Design review of a minibinder against protein-L-isoaspartate O-methyltransferase

The binder covered a patch of bacterial protein-L-isoaspartate O-methyltransferase made up of an exposed strand, a helix beside it and a stretch of loop bearing hydrophobic side chains. All structures and outcomes described here were computed, and none was measured in an experiment.

Target sequence: MAIHFERERAHMVEYHLMARGIRDPRVVQAFREVPRELFVPEDCQAYAYADSALPIGEGQTISQPYIVALTVVSLEVQSDDRVLDVGTGSGYAAAILSRLARQVISLERICPLAERARLNLERLHCSNVQIICSDATRGWPLLAPYGAISVAASSPQIPPPLMDELEVGGRLVIPIDSGGQQTLTCVTRLGQTNYQQKMLVQVQFVPLIADN

Starting binder, 73 residues: MKKRYRVIGGELFELNDDGTWSKADPELLEYLESQSAKPFAKEENGKYYLAYWFPDFVLEYPASAEEIIEFLR

Backbone model:
């Protein structure tokens, strides 16, 4: 392991996460443990710990570290949760979630990207993550319900299947695109048909694409 | 572009550029199955598969919902 990456990771945790209010000890520790440099292309590794999104191929990005952390904290993941991760991308968010949850089911529409994410997670021995190549807008009902749902792509509305697959008391975090402006939104399921929404921050994600 | 193969009823099929499937050489199936890999779950058009990804090709085996659940357990 390169000594510079360990120093850069510690800097990211201190200055890009903790200084900005990310204080949950389990989440902070997960970011200390997961080497972000393994989830970026080789030609981007110098920028792996910058507080920015980076391209990962196939028109997709690895999200800004702060946005990943805010998402994970807002989900309030419990150690016995099964978590649905919509839009695997590089697998970085799934790796972070794997440190917090019982199991992570991670969906990626772009199968070549799903395979690359699977290889990244194997290198880290993340044995509680399952990568599935599928249309993520339908969720994965075979293993529903989920205690938490993370969506790493923007949508004009919360896909109804994802709402149906969320446990009562669970949380879903998704970028909602309204009129060209995207707001990272946390949704809490309060009952069978009762939900509460909280807007977090403005963001810019790639769009969530359905197969139709 | 990575070639896609599918095993249906013990026979190998290859995906053509126009989206149709053609029966492939049985000897090719023996070769493809000799490659060691770990599959992952795939869903396409409401159907499930266990998919084996290799550098130059993908080999897909139809699977029931029950088989996929057990694989992900």
């Amino acid at each position: 392991m390169a000594i510079h990456f360990e120093r850069e990771r510690a800097h990211m945790v201190e200055y890009h996460l903790m200084a900005r209010g990310i204080r949950d000890p389990r989440v902070v520790q997960a970011f200390r443990e997961v080497p972000r440099e393994l989830f970026v292309p080789e030609d981007c590794q110098a920028y792996a710990y910058a507080d920015s999104a980076l391209p990962i191929g196939e028109g997709q990005t690895i999200s800004q570290p702060y946005i990943v952390a805010l998402t994970v904290v807002s989900l309030e993941v419990q150690s016995d949760d099964r978590v649905l991760d919509v839009g695997t991308g590089s697998g970085y968010a799934a790796a972070i979630l794997s440190r917090l949850a019982r199991q992570v089911i991670s969906l990626e529409r772009i199968c070549p990207l799903a395979e690359r994410a699977r290889l990244n997670l194997e290198r880290l021995h993340c044995s509680n993550v399952q990568i599935i190549c599928s249309d993520a807008t339908r969720g994965w009902p075979l293993l529903a319900p989920y205690g938490a749902i993370s969506v790493a792509a923007s949508s004009p509305q919360i896909p109804p299947p994802l709402m149906d697959e969320l446990e009562v008391g669970g949380r879903l975090v998704i970028p909602i695109d309204s009129g060209g402006q995207q707001t990272l939104t946390c949704v809490t399921r309060l009952g069978q048909t009762n939900y509460q929404q909280k807007m977090l921050v403005q963001v810019q994600f790639v769009p969530l694409i359905a197969d139709n | 572009m990575k070639k896609r193969y599918r095993v249906i009823g013990g026979e190998l099929f290859e995906l053509n550029d126009d989206g149709t499937w053609s029966k492939a050489d049985p000897e090719l199936l023996e070769y493809l199955e000799s490659q060691s890999a770990k599959p992952f779950a795939k869903e396409e058009n409401g159907k499930y598969y266990l998919a084996y990804w290799f550098p130059d090709f993908v080999l897909e085996y139809p699977a029931s919902a029950e088989e996929i659940i057990e694989f992900l357990r």

In the starting model, the binder's fourth strand lay along the target, with Ala41 and Glu43 making backbone hydrogen bonds to target Cys133. Its fifth strand and second helix supplied the flanking side chains. Each round made substitutions in the current lead, initially the starting binder, and was judged against that lead.

The first round changed Ala24 to Val, Ala41 to Tyr and Ile69 to Glu. Ala24 sat in a loop without steady target contact, Ala41 rested against target Ile132, and Ile69, in the second helix, touched target Leu142. The predicted binding verdict was strongly unfavorable. The variant could not be placed reliably on the target. A ring may have crowded the paired strands, or a charge may have suited the leucine poorly, but the effects could not be separated.

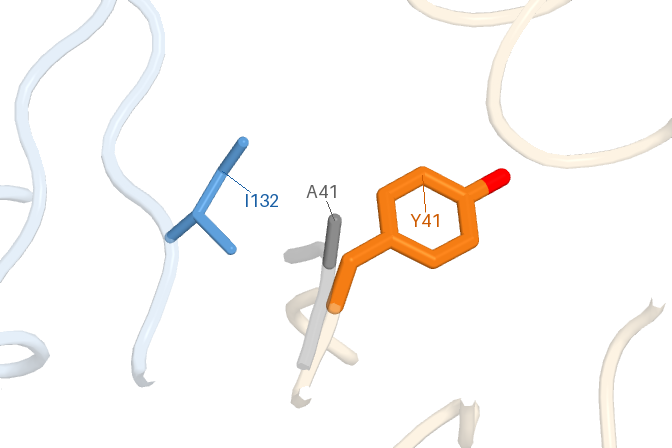
Ala41 to Tyr beside target Ile132, with the old side chain in gray, the new one in orange and target residues in blue. Each close-up shows one of several predicted models, with close polar atoms joined by dashes; the description keeps to bonds found in a majority of the models.

The second round combined Ala41 to Phe with Trp53 to Val. Ala41 adjoined target Ile132, while Trp53, on the fifth strand, covered Cys111, Pro112 and Glu115 of the target helix. The model indicated a much weaker interface. No dependable complex emerged, perhaps because bulk was added at the strand pairing while a broad aromatic contact was removed.

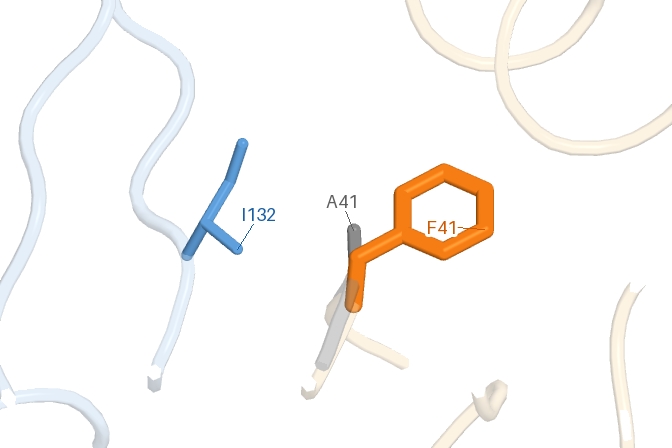
Ala41 to Phe beside target Ile132.

The third round changed only Tyr48 to Trp. This fifth-strand tyrosine lay against target Trp140 and Leu142. Binding was expected to fall sharply. The model found no convincing arrangement, suggesting that aromatic character was not enough and that the larger indole did not fit the tyrosine's space.

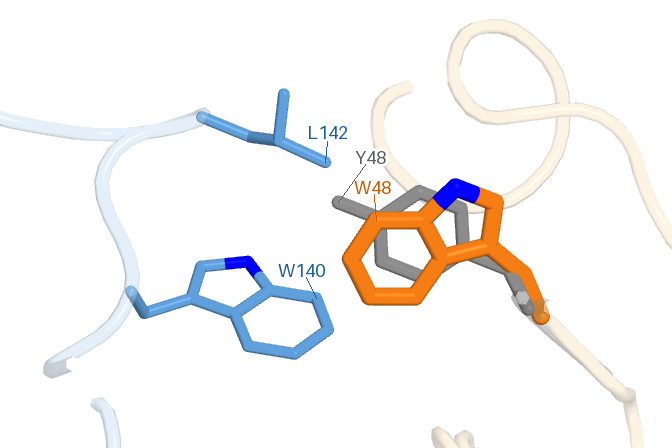
Tyr48 to Trp near target Trp140 and Leu142.

The fourth round made Ala41 to Leu, Lys42 to Arg and Ile68 to Lys. Ala41 met target Ile132, its strand neighbor Lys42 met target Cys111 and Cys133, and helical Ile68 met target Trp140 and Leu142. The variant was predicted to be a severely impaired binder. Its placement was uncertain. Crowding at position 41 and a charge against hydrophobic surface at 68 were both plausible causes.

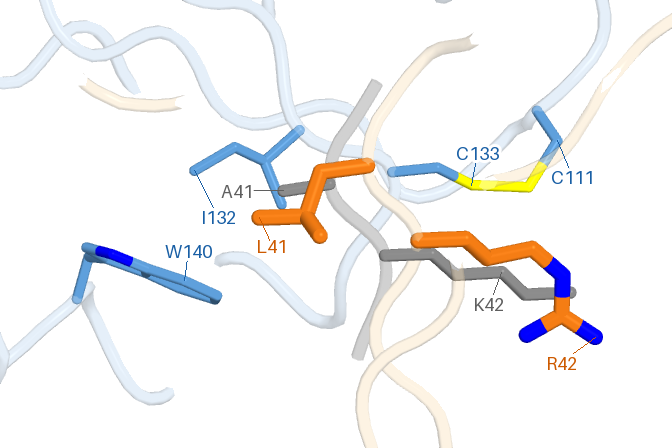
Ala41 to Leu and Lys42 to Arg, with target Cys111, Ile132, Cys133 and Trp140.

The fifth round introduced Glu43 to Arg, Tyr48 to Lys and Ala65 to Gly. Besides its backbone bond, Glu43 formed a salt bridge with target Arg138 and touched target Trp140. Tyr48 contacted target Trp140 and Leu142, and Ala65, in the second helix, also met that leucine. The computed verdict on binding was unfavorable. The binder moved to another surface, where Arg43 paired with target Asp81, Lys48 with target Asp81 and Glu167, and the Gly65 backbone bonded to target Asp80. The added positive charges probably favored this acidic patch over the original site.

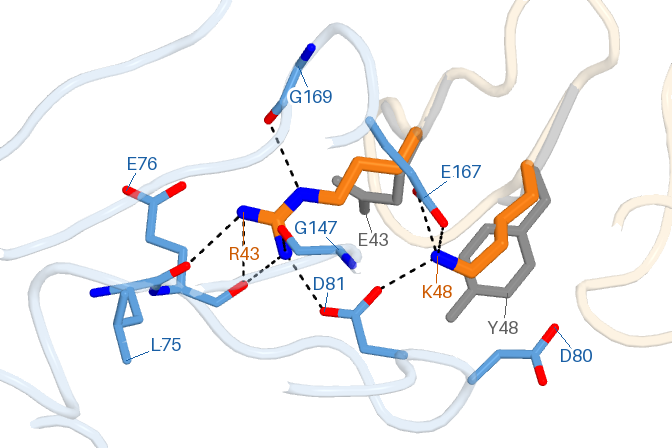
Glu43 to Arg and Tyr48 to Lys in superimposed designs, with target residues including Asp80, Asp81 and Glu167.

The sixth round tested Ala65 to Trp alone, replacing the methyl group that touched target Leu142. According to the model, this greatly weakened the interface. No trustworthy pose remained, most likely because the rigid indole could not be accommodated there.

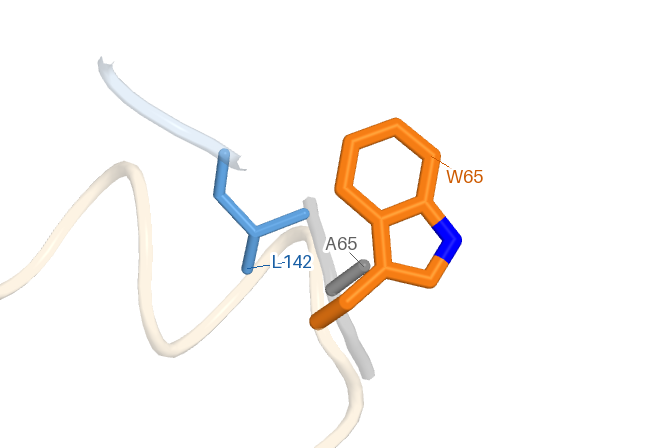
Ala65 to Trp beside target Leu142.

The seventh round paired Glu43 to Ala with Ala65 to Glu. Glu43 had engaged target Cys133, Arg138 and Trp140, and Ala65 target Leu142. The model expected binding to rise, and the variant became the current lead. Ala43 lost the salt bridge but kept the backbone bond to target Cys133 and the contact with Trp140, while Glu65 still touched the leucine. The salt bridge was apparently dispensable, though the contacts did not explain the gain or show which substitution produced it.

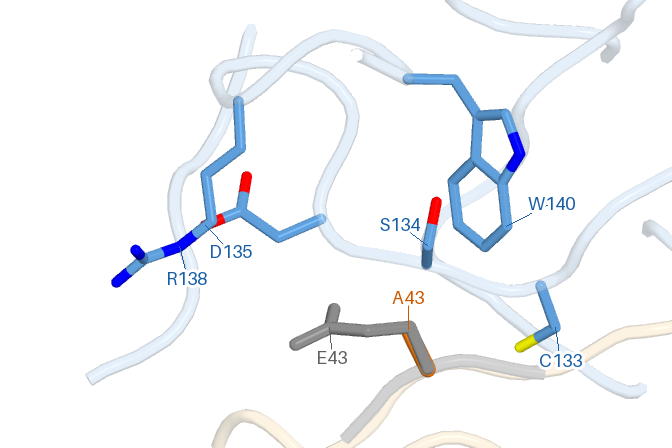
Glu43 to Ala, with target Cys133, Ser134, Asp135, Arg138 and Trp140.

The eighth round changed Lys42 to Tyr, where the lysine had run along target Cys111 and Cys133. The prediction was for an impaired binder. Tyr42 reached the same cysteines, but binder Phe40 left target Cys133 and picked up Ala114. The stiff ring may have disturbed neighboring packing that the flexible lysine allowed.

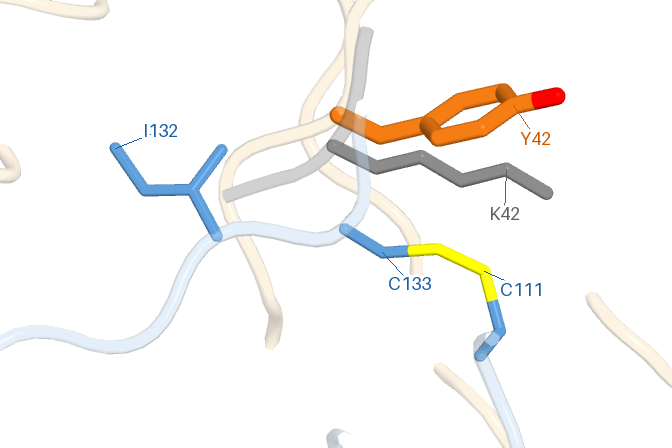
Lys42 to Tyr, with target Cys111, Ile132 and Cys133.

The ninth round made Tyr48 to Val and Trp53 to Ile. The tyrosine had covered target Trp140 and Leu142, and the tryptophan target Cys111, Pro112 and Glu115. Here the predicted verdict was heavily unfavorable. The model could not settle on a complex. Short branched side chains suit strands, but these probably lacked the reach of the rings.

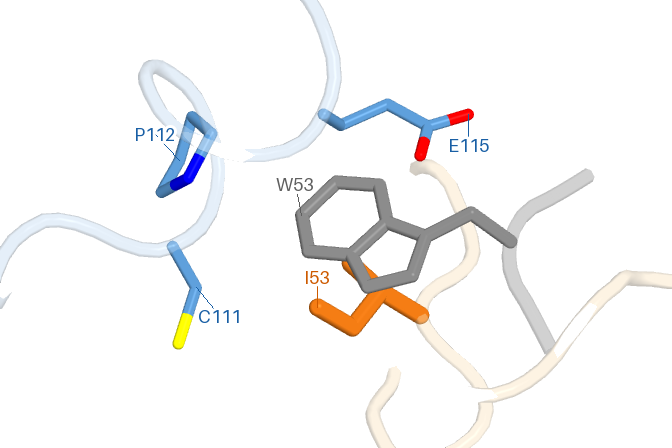
Trp53 to Ile, with target Cys111, Pro112 and Glu115.

The tenth round combined Ile68 to Thr with Leu72 to Met. Ile68 touched target Trp140 and Leu142. Leu72, at the helix end, nestled among target Gln130, Ile132, Trp140 and Leu143, with a backbone hydrogen bond to target Gln103. The modelled interface became weaker. Thr68 kept its partners, while Met72 added target Ile105 and switched its backbone bond to Gln130. The extra reach did not yield a net gain, possibly because threonine was too polar or methionine fitted less snugly.

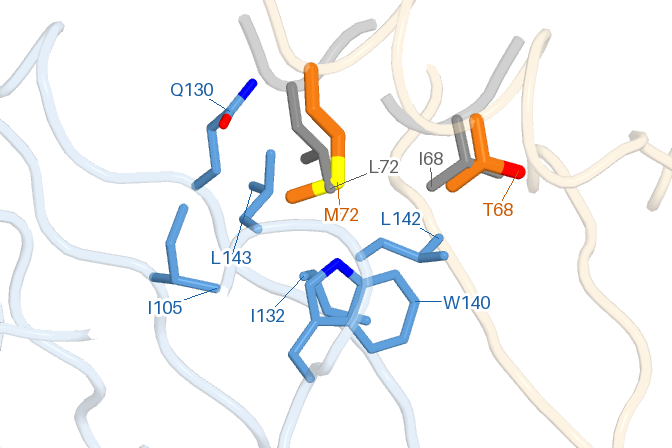
Leu72 to Met and Ile68 to Thr, with target Ile105, Gln130, Ile132, Trp140, Leu142 and Leu143.

The eleventh round changed Trp53 to Met, Phe71 to Tyr and Leu72 to Met. Trp53 had covered the target helix, Phe71 in the binder helix had no steady contact, and Leu72 occupied the hollow by target Ile132 and Leu143. Binding was expected to fall. Met53 retained target Cys111 and Glu115 but lost Pro112, Tyr71 only grazed target Gln130, and Met72 behaved as before. Reduced coverage of the helix may have contributed, as may Met72, which was shared with the previous round.

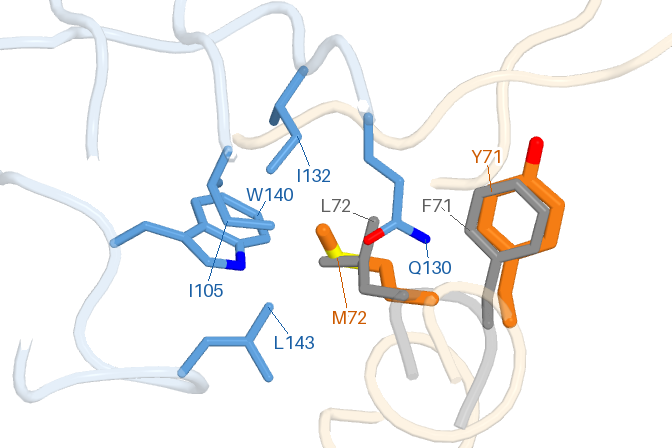
Leu72 to Met and Phe71 to Tyr, with target Ile105, Gln130, Ile132, Trp140 and Leu143.

The twelfth round made Phe40 to Tyr, Glu65 to Phe and Ile69 to Leu. In the current lead, Phe40 on the fourth strand touched target Arg118 and Cys133, and the other two touched target Leu142. The variant was modelled as a badly impaired binder. It had no reliable pose. The ring at 65 recalled the earlier tryptophan, although either accompanying substitution could have mattered.

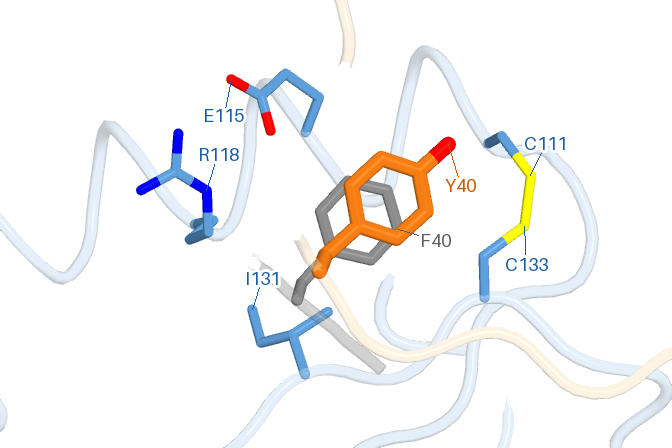
Phe40 to Tyr, with target Cys111, Glu115, Arg118, Ile131 and Cys133.

The thirteenth round changed only Phe40 to Met, removing the ring that met target Arg118 and Cys133. The predicted binding verdict was favorable, and this became the current lead. Met40 gave up target Cys133, kept Arg118 and gained Ala114, Glu115 and Ile131. Its flexible, unbranched chain probably followed the groove between the target's helix and strand more closely than the ring could.

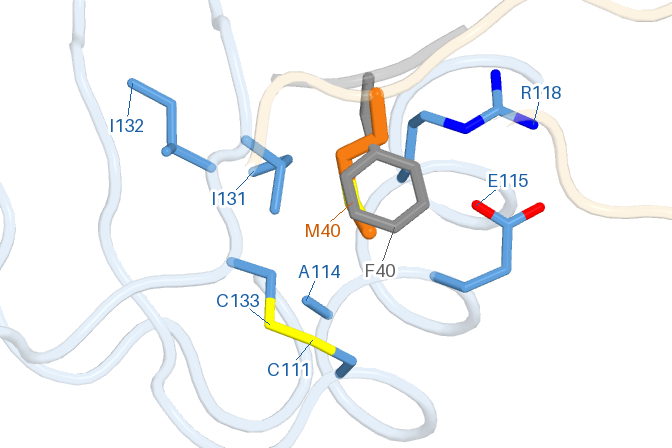
Phe40 to Met, with target residues including Ala114, Glu115, Arg118, Ile131 and Cys133.

The fourteenth round introduced Met40 to Leu, Tyr48 to Val and Leu72 to Ala. Met40 lay in that groove, Tyr48 against target Trp140 and Leu142, and Leu72 in its hollow. The model pointed to a far weaker interface. Leu40 kept the methionine's partners, but Val48 lost target Leu142, and Ala72 lost target Ile132, Trp140 and Leu143. Binder Ile68 also parted from target Trp140. Thinner hydrophobic packing around the target loop was the likeliest cause.

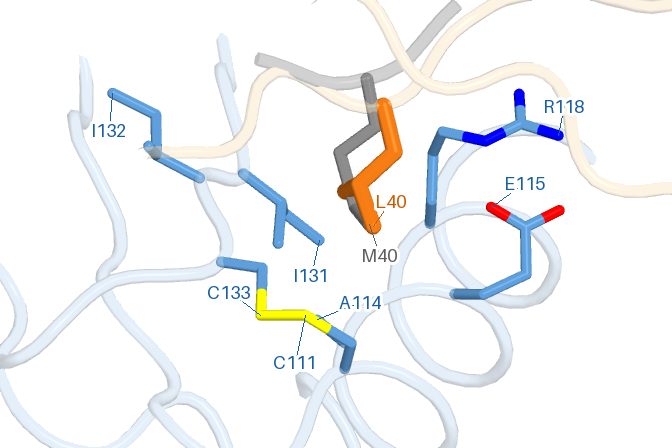
Met40 to Leu, with target residues including Ala114, Glu115, Arg118 and Ile131.

The fifteenth round made Ser36 to Pro, Phe54 to Ser and Ile68 to Leu. Neither Ser36, in a loop, nor Phe54, on the fifth strand, steadily touched the target, whereas Ile68 met target Trp140 and Leu142. The model expected binding to rise, and all three substitutions entered the current lead. Pro36 and Ser54 stayed clear of the target, Leu68 retained only target Trp140, and binder Lys38 came against the like-charged target Arg118. These contacts offered no clear explanation. Proline may have stiffened the loop, or leucine suited the helix, but neither was tested alone.

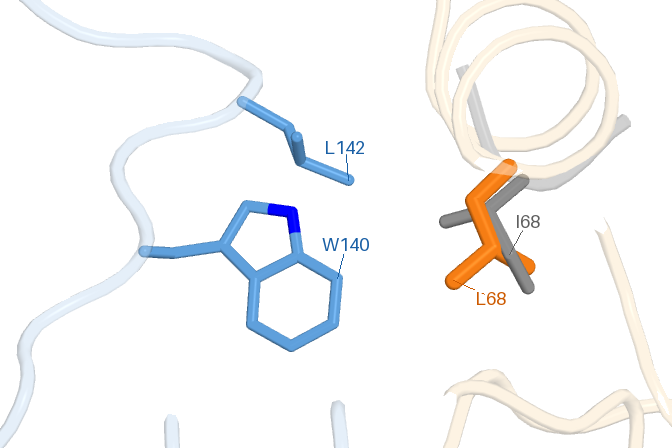
Ile68 to Leu near target Trp140 and Leu142.

The sixteenth round changed Glu65 to Leu, Leu68 to Phe and Leu72 to Trp. Along this helix face, the old residues touched target Leu142, Trp140 and the hollow by Ile132, respectively. The prediction was for a greatly impaired binder. No credible complex formed, suggesting that the added rings overfilled the space between helix and target.

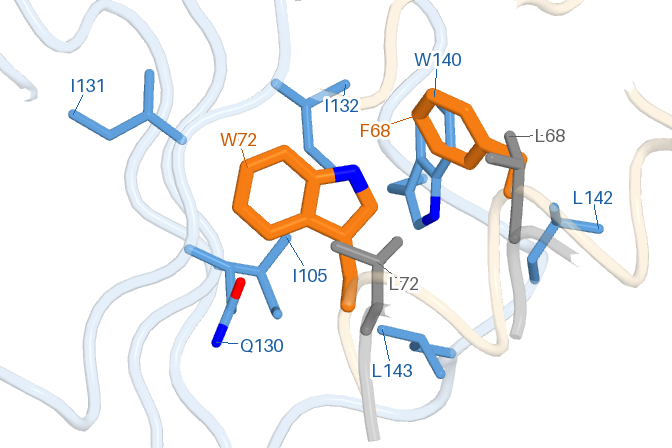
Leu72 to Trp and Leu68 to Phe in superimposed designs, with target residues including Gln130, Ile132, Trp140 and Leu143.

The seventeenth round paired Glu65 to Leu with Leu68 to Pro, at positions touching target Leu142 and Trp140, respectively. The computed binding verdict was strongly unfavorable. The pose shifted, bringing Leu65 to target Trp140, Pro68 to target Leu143 and binder Phe71 to target Val129. Met40 lost target Arg118, Ile69 lost target Leu142, and Leu72 lost its bond to target Gln103. Proline lacks the amide hydrogen a helix needs and probably distorted it, though Leu65 may have shared the blame.

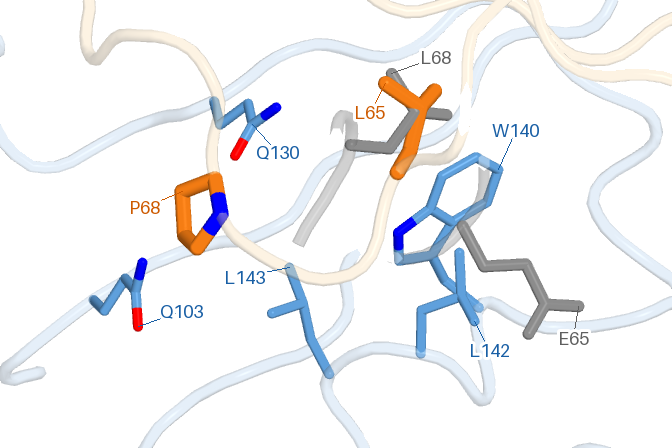
Leu68 to Pro and Glu65 to Leu in superimposed designs, with target Gln103, Gln130, Trp140, Leu142 and Leu143.

The eighteenth round made Met40 to Trp, Ala41 to Lys and Ile69 to Val. Met40 lay between the target's helix and strand, Ala41 against target Ile132, and Ile69 against target Leu142. The model predicted a much weaker interface. The binder could not be positioned with confidence, plausibly because enlarging neighboring strand residues obstructed the backbone pairing.

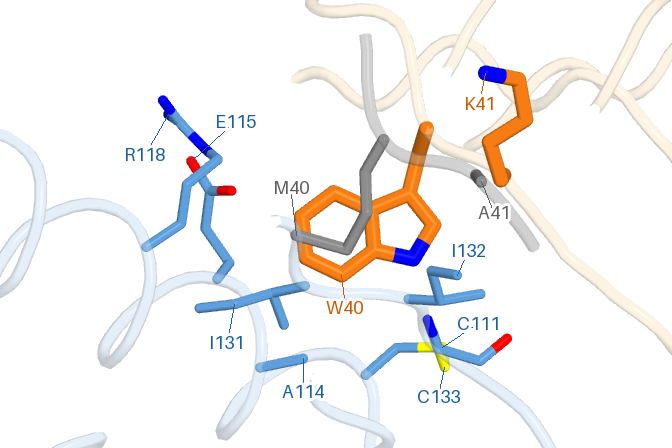
Met40 to Trp and Ala41 to Lys, with target residues including Ala114, Glu115, Arg118, Ile131, Ile132 and Cys133.

The best design was therefore that of the fifteenth round, carrying Ser36 to Pro, Phe40 to Met, Glu43 to Ala, Phe54 to Ser, Ala65 to Glu and Ile68 to Leu. It was predicted to bind far better than the start, with a confidently modelled interface in which binder Lys38 also formed a salt bridge with target Glu122.

Final sequence: MKKRYRVIGGELFELNDDGTWSKADPELLEYLESQPAKPMAKAENGKYYLAYWSPDFVLEYPASEEELIEFLR

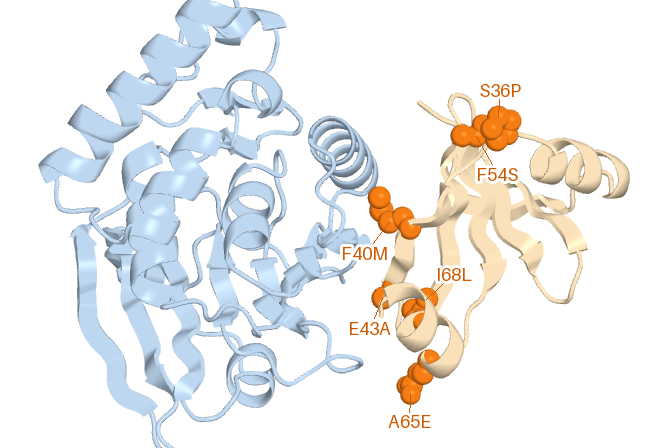
The whole final complex, with the target in pale blue, the binder in pale orange and side chains that differ from the start as orange spheres.

Overall, the predictions favored a binder strand paired with target Cys133 through the backbones of positions 41 and 43, with alanine at both. Every larger residue at 41 accompanied a collapse, though always alongside other substitutions. Flexible methionine at 40, reaching between the target's helix and strand, gave the only gain traced to a single substitution. Lysine was preferred to tyrosine at 42, and the broad ring of Trp53 appeared worth keeping against the target helix.

Around target Trp140, Leu142 and Leu143, the predictions favored tyrosine at 48 and medium-sized aliphatic residues on the binder helix: Leu68, Ile69 and Leu72. Position 65 accepted alanine or glutamate. Tryptophan at 48 or 65 was disfavored even alone. On the less direct evidence of combined substitutions, they also argued against rings or proline on that helix face, shrinking 48, 53 or 72, and positive charges at 43 and 48, which accompanied a move to a different, acidic surface.